User: The target is RNA polymerase sigma factor sigM from Peptostreptococcus.

Target sequence: MKKTDFEKIYSQYHKNLYIYALSLCGDPNLSETLVQNTFTKAYLSYKPGGSLKFWLSKVLKNEFLNHIRHEAKFVDDPQLVFDKLHSDDNPINILIEEENMREIAIAISLLPINQRSVIMYRIYMQLTDKEISQIIGTSEVNIRKIRSRARQNLKKILEERNIGDRYDRQKRK

Starting binder sequence: SDEEARRLMRETLRLFKILINSKKNGMSEEEVEEIKAEIRRLLEILKSMEIDDSTIYFNVQSFIVLIEDFI

The two are predicted to dock like this:
Amino acid sequence: MKKTDFEKIYSQYHKNLYIYALSLCGDPNLSETLVQNTFTKAYLSYKPGGSLKFWLSKVLKNEFLNHIRHEAKFVDDPQLVFDKLHSDDNPINILIEEENMREIAIAISLLPINQRSVIMYRIYMQLTDKEISQIIGTSEVNIRKIRSRARQNLKKILEERNIGDRYDRQKRK
Amino acid sequence: SDEEARRLMRETLRLFKILINSKKNGMSEEEVEEIKAEIRRLLEILKSMEIDDSTIYFNVQSFIVLIEDFI
Repeated sequence: MKKTDFEKIYSQYHKNLYIYALSLCGDPNLSETLVQNTFTKAYLSYKPGGSLKFWLSKVLKNEFLNHIRHEAKFVDDPQLVFDKLHSDDNPINILIEEENMREIAIAISLLPINQRSVIMYRIYMQLTDKEISQIIGTSEVNIRKIRSRARQNLKKILEERNIGDRYDRQKRK
Repeated sequence: SDEEARRLMRETLRLFKILINSKKNGMSEEEVEEIKAEIRRLLEILKSMEIDDSTIYFNVQSFIVLIEDFI
């Protein structure tokens, strides 16, 4: 990758990738390490012609899985280690700088982990259902199912938290 | 411009919150679709905008994806 292209990509994606790493591991220091490793591999190895967002997301996921294999002494289920890392911290509150988006960020943080992960891929890495399915290792149909459930749960959470303005029919005239 | 993008996101979010509360507000199916149509129009404007600040650009792209997933 050329230096000028790398600098542009880094400034564009560093924050997104860091937020995604935090959603996986819940540890700012580990997240920074994973992100730096991912960009190092991008600089050395990324070949133009595919989705950069997908490539970065896949590499970061692999970096994370490699890391937690050292943490999961007798457990081969990365989801169990992921759940443990997330239990005490909610990094999603960092994700949305706009004050008016904060309630949505909180609602995302209340989703079950599989729904939350799919939503995070969609929002912060702007991946398609096909790309998410390839990263997670499931069908596109299943990803669409999980997204649909996540949408329903988010709507319910937002309604229960009393988020929204009263509709003003007179304003439409 | 960066300020115009923020304004459009605020207006879109206002409409989105109305949509979230559509049942509570007793909105008709036609009223819901009118709100969705306005949201889509605002999102198309946001997609077409030139945004110089990389942080604001990121926030706009994430916002578009979030809203489109719901409507």

Advisor: All structures and outcomes here are computed predictions, with no lab measurement behind them.

User: If the binder carried S22D, E34Q, F63Y and L66H, would its binding get stronger?

Advisor: No, it is predicted to weaken greatly, with no reliable pose. S22 in helix 1 and E34 in helix 2 contribute little contact, but in helix 3, F63 rests on target M101 and L66 on target I104 and I123. Polar groups may suit that greasy patch poorly, though no single replacement can be blamed. The starting design remains the template, the best so far.

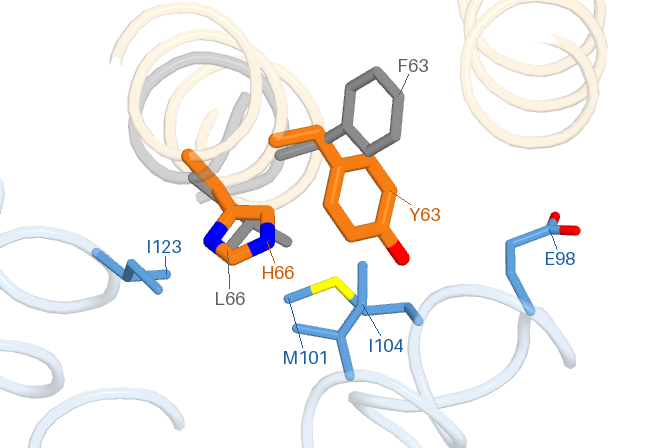
L66H and F63Y near target M101, I104 and I123, with old side chains gray, new ones orange and target residues blue. Dashes in these pictures mark polar contacts in a single prediction; the discussion ignores those that don't recur across predictions.

User: Is the interaction likely to be reinforced by Q61L?

Advisor: No, likely left as is, so Q61 stays. This helix 3 glutamine grazes target Q126. Leucine sits closer against it, but a polar partner probably offers little hydrophobic reward.

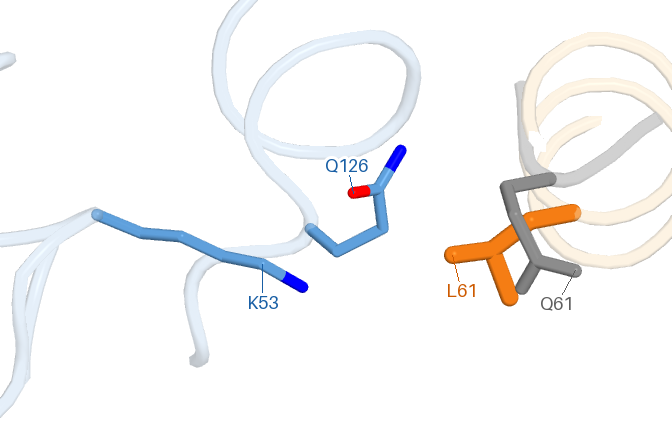
Q61L with target K53 and Q126.

User: Is binding impaired by E34L?

Advisor: No, it's predicted to be preserved. The glutamate only brushes target R172, and leucine finds no lasting partner. The pose shifts and trades contacts elsewhere without net benefit, so the template stands.

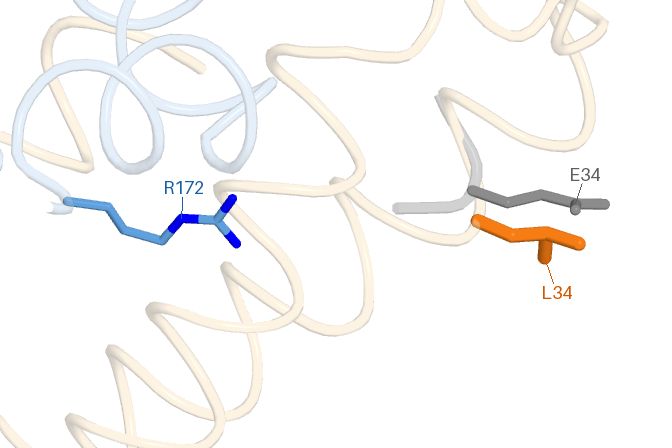
E34L with target R172.

User: Does L66V strengthen the binder's hold?

Advisor: No, modelled binding stays roughly where it was. Valine still reaches target I104 and I123, suggesting that a smaller hydrophobic side chain suffices. The template keeps leucine.

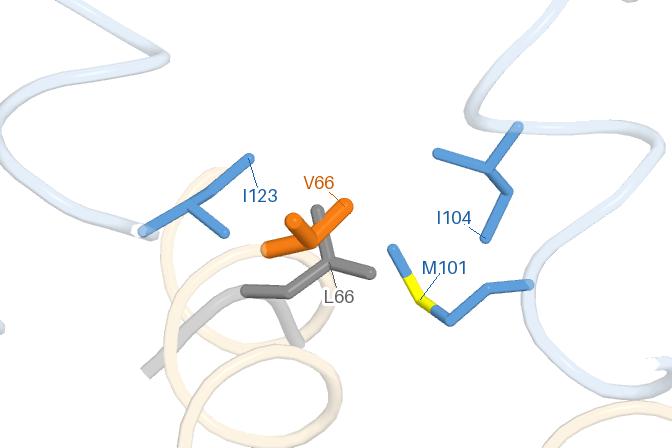
L66V with target M101, I104 and I123.

User: Is R14I a gain or a loss for binding?

Advisor: A predicted loss, so it is dropped. R14 in helix 1 hardly meets target D165, yet with isoleucine the binder cannot be placed confidently. So faint a contact doesn't explain the result, although the positive charge may matter.

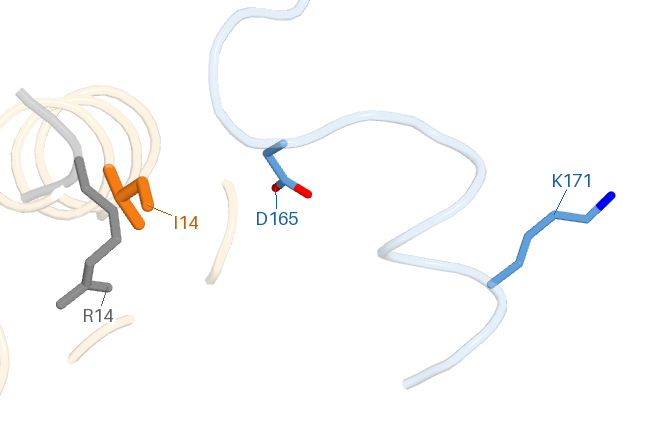
R14I with target D165 and K171.

User: If the binder carried E31W, would it bind more strongly?

Advisor: No, predicted binding stays about the same. E31 in helix 2 lies against target Y167 and forms a salt bridge with R169. Tryptophan keeps neither contact, so both look dispensable. The template is unchanged.

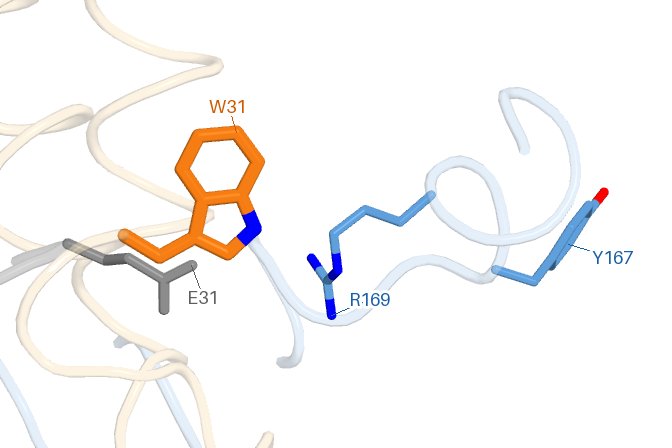
E31W with target Y167 and R169.

User: Is R10D likely to reinforce the interaction?

Advisor: No, likely left as is, and R10 stays. Either side chain at this helix 1 position just skims target N100, which may be why reversing the charge matters little.

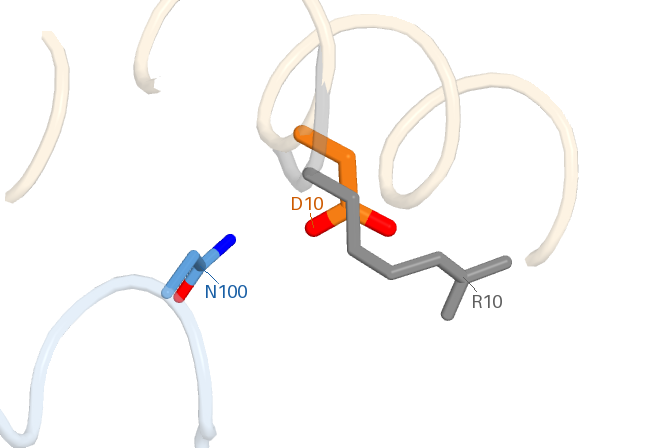
R10D with target N100.

User: Is binding impaired by R14D, I20M, M27V and L66V together?

Advisor: Yes, the prediction is impaired binding with an uncertain pose, so the set is dropped. In the template, helix 1's I20 lies along target K155, L158 and E159, and the loop residue M27 touches target Y167. L66V alone is tolerated. Losing R14 is a suspect, given R14I, but this step doesn't isolate it.

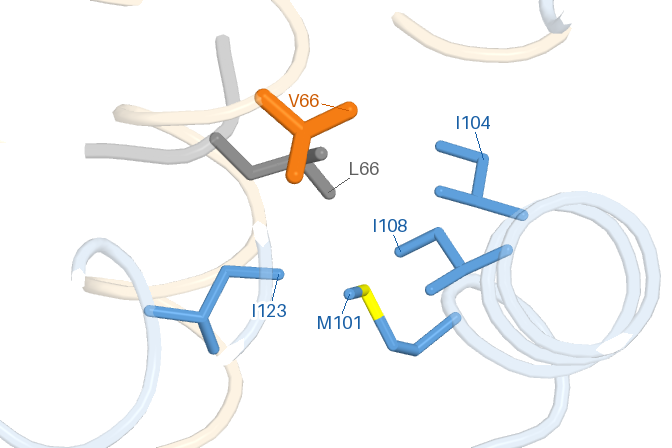
L66V with target M101, I104, I108 and I123.

User: Does K24L strengthen the hold on the target?

Advisor: No, computed binding hardly moves, and K24 stays. Leucine gives up this helix 1 lysine's hydrogen bond to target N162. Binder K17 and N25 gain hydrogen bonds to the backbone of target D165, perhaps compensating.

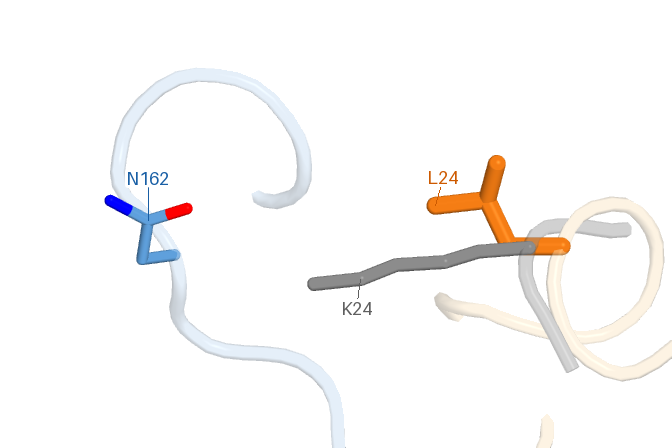
K24L with target N162.

User: Is F58S a gain or a loss?

Advisor: A predicted gain, and it becomes the template. The phenylalanine in helix 3 leans on target N16 and Y124. Serine instead hydrogen-bonds to target N16 and the backbone of Q12. A small hydroxyl seems to suit this polar spot better than a bulky ring.

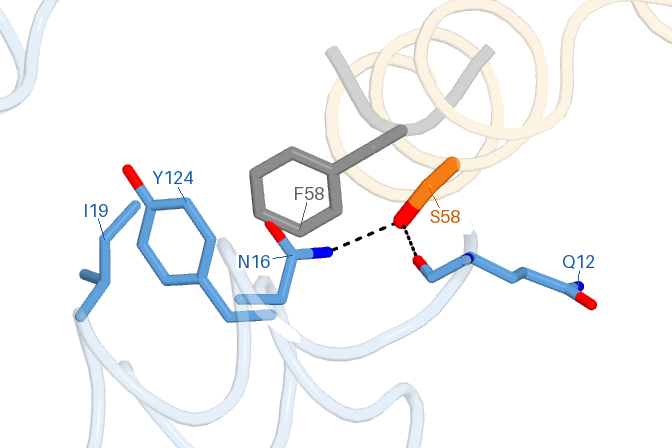
F58S with target Q12, N16, I19 and Y124.

User: If the binder carried L66F, would binding get stronger?

Advisor: Yes, it is predicted to, and the template takes F66. Like leucine, the ring contacts target I104 and I123, probably covering them more fully. In helix 1, binder R6 also gains a backbone hydrogen bond to target N100, and binder M9 settles against E98 and N100.

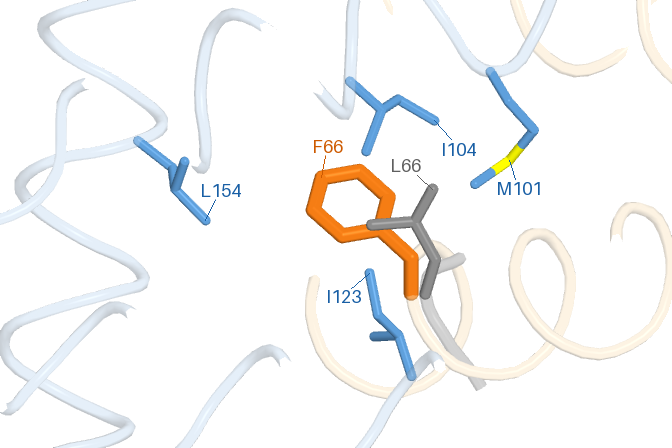
L66F with target M101, I104, I123 and L154.

User: Is the interaction likely to be reinforced by F66M?

Advisor: No, likely undermined, so F66 stays. Methionine touches the same isoleucines, but binder R6 loses its bond to target N100, and binder M9 and N59 leave target E98. A rigid ring may seat the binder better than a flexible chain.

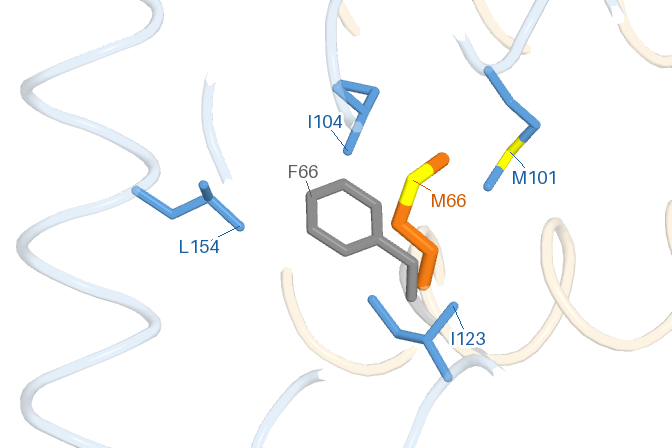
F66M with target M101, I104, I123 and L154.

User: Is binding impaired by L13Y?

Advisor: Not at all; it's predicted to be enhanced, and Y13 joins the template. In helix 1, leucine reaches only target N100. Tyrosine extends to target E103 and I104 and hydrogen-bonds to E103. That pairing of ring and hydroxyl apparently outweighs the loss of the recently gained R6 and M9 contacts.

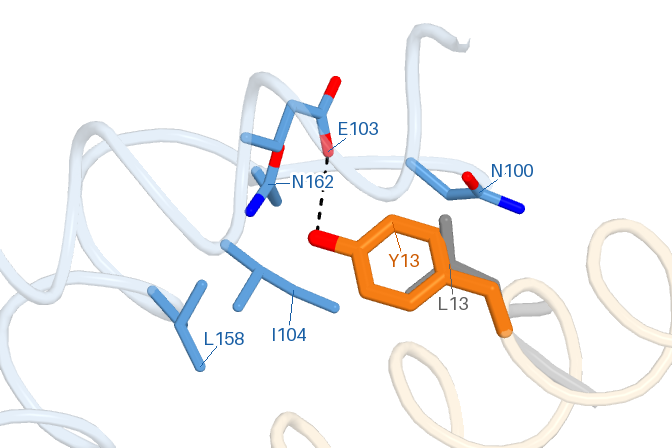
L13Y with target N100, E103 and I104.

User: Does S54P strengthen the binder's hold?

Advisor: No, modelled binding stays about level, and the template keeps serine. Both residues rest on target S11, while binder R6 loses its packing against target E98. Proline is probably tolerated because this position lies near the start of helix 3.

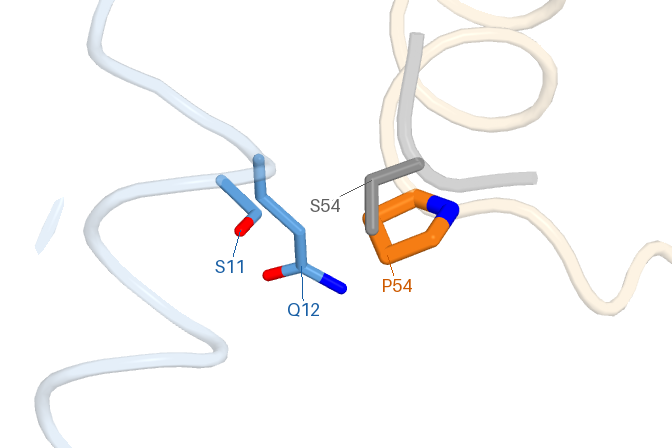
S54P with target S11 and Q12.

User: Is E31S a gain or a loss?

Advisor: Seemingly neither; the prediction is a wash, so E31 remains. Serine loses the packing on target Y167 and R169 and the salt bridge to R169. As with tryptophan, those contacts appear to add little.

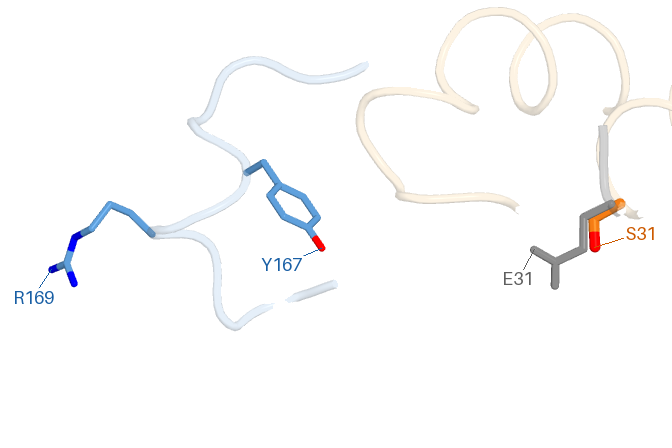
E31S with target Y167 and R169.

User: If the binder carried Y57F, would it bind more strongly?

Advisor: No, binding is expected to stay about the same. Without its hydroxyl, this helix 3 ring no longer holds steadily against target Q12, evidently a minor contact. The template keeps Y57.

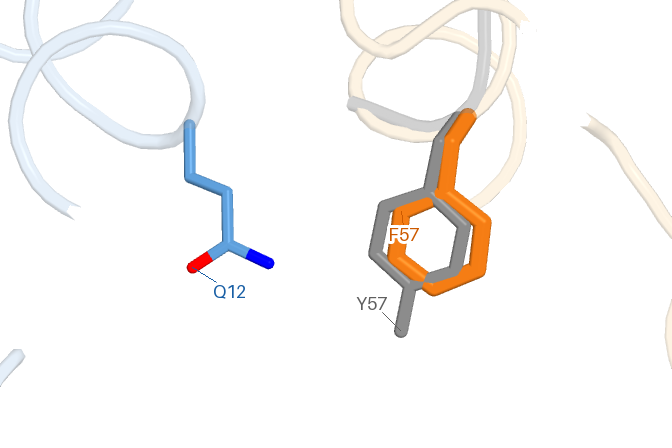
Y57F with target Q12.

User: Are I20F, N21D, Q61N and D69F together likely to reinforce the interaction?

Advisor: No, they likely leave it as is, and none is adopted. F20 keeps isoleucine's partners, D21 loses a faint touch on target E159, and N61 still grazes target Q126. In helix 3, F69 trades salt bridges with target R122 and R147 for packing on I119, R147, R151 and L154. Packing may substitute for charge, though opposing effects could be cancelling.

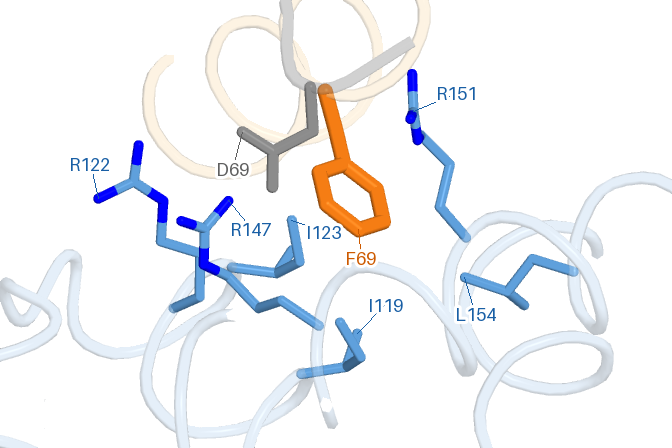
D69F with target I119, R122, R147, R151 and L154.

User: Is binding impaired by S54P, N59D, V65A and D69Q?

Advisor: Not at all; it's predicted to be enhanced, and all become part of the template. All lie in helix 3. P54 touches target Q12 as well as S11. D59 turns a hydrogen bond with target K15 into a salt bridge, still resting on M101. A65 keeps target I123 but releases R122. Q69 exchanges its salt bridges for a hydrogen bond to target R147 and packing on I119, I123 and R151. Binder S62 loses its bond to the backbone of target I123. S54P alone is neutral, so the others probably contribute, but none can be singled out.

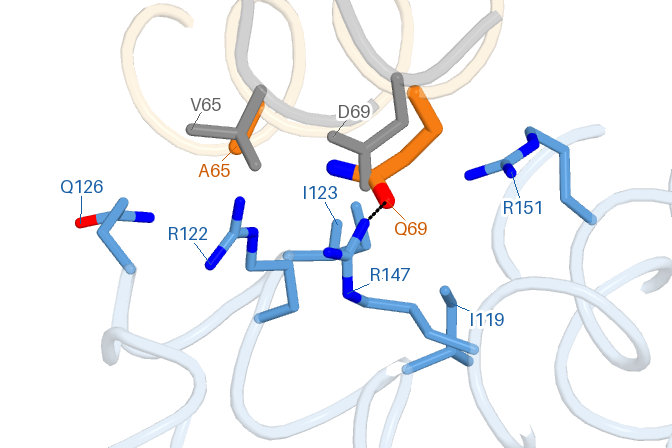
D69Q and V65A with target I119, R122, I123, R147 and R151.

User: Which design is best overall?

Advisor: This last one, carrying L13Y, S54P, F58S, N59D, V65A, L66F and D69Q. Its modelled interface is confident, and it is predicted to bind far better than the start.

Final sequence: SDEEARRLMRETYRLFKILINSKKNGMSEEEVEEIKAEIRRLLEILKSMEIDDPTIYSDVQSFIAFIEQFI

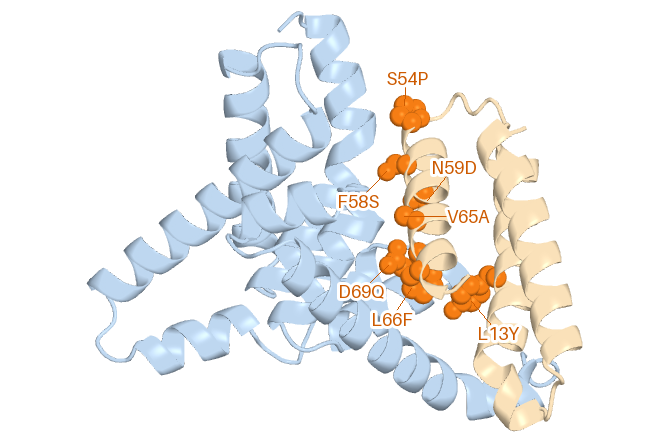
The final complex, with the target pale blue, the binder pale orange and side chains that differ from the start as orange spheres.

User: What does this target want from a binder?

Advisor: The predictions favor a hydrophobic core with well-matched polar groups around it. Binder F63 and F66 cover target M101, I104 and I123, while binder F16, I20 and F70 line the surface around target L154, K155 and L158.

The clearest preferences are phenylalanine at binder position 66, tyrosine at 13 to reach target E103, and serine at 58 for target Q12 and N16. An acid at 59 facing target K15 and glutamine at 69 facing target R147 are supported only as part of a group. The replacements tried at binder positions 10, 24, 31, 34, 57 and 61 change little.

The predictions argue against going back to a bulky ring at 58, swapping F66 for methionine, or replacing R14. Polar groups at 63 and 66 also look risky, though that evidence comes from a combined step.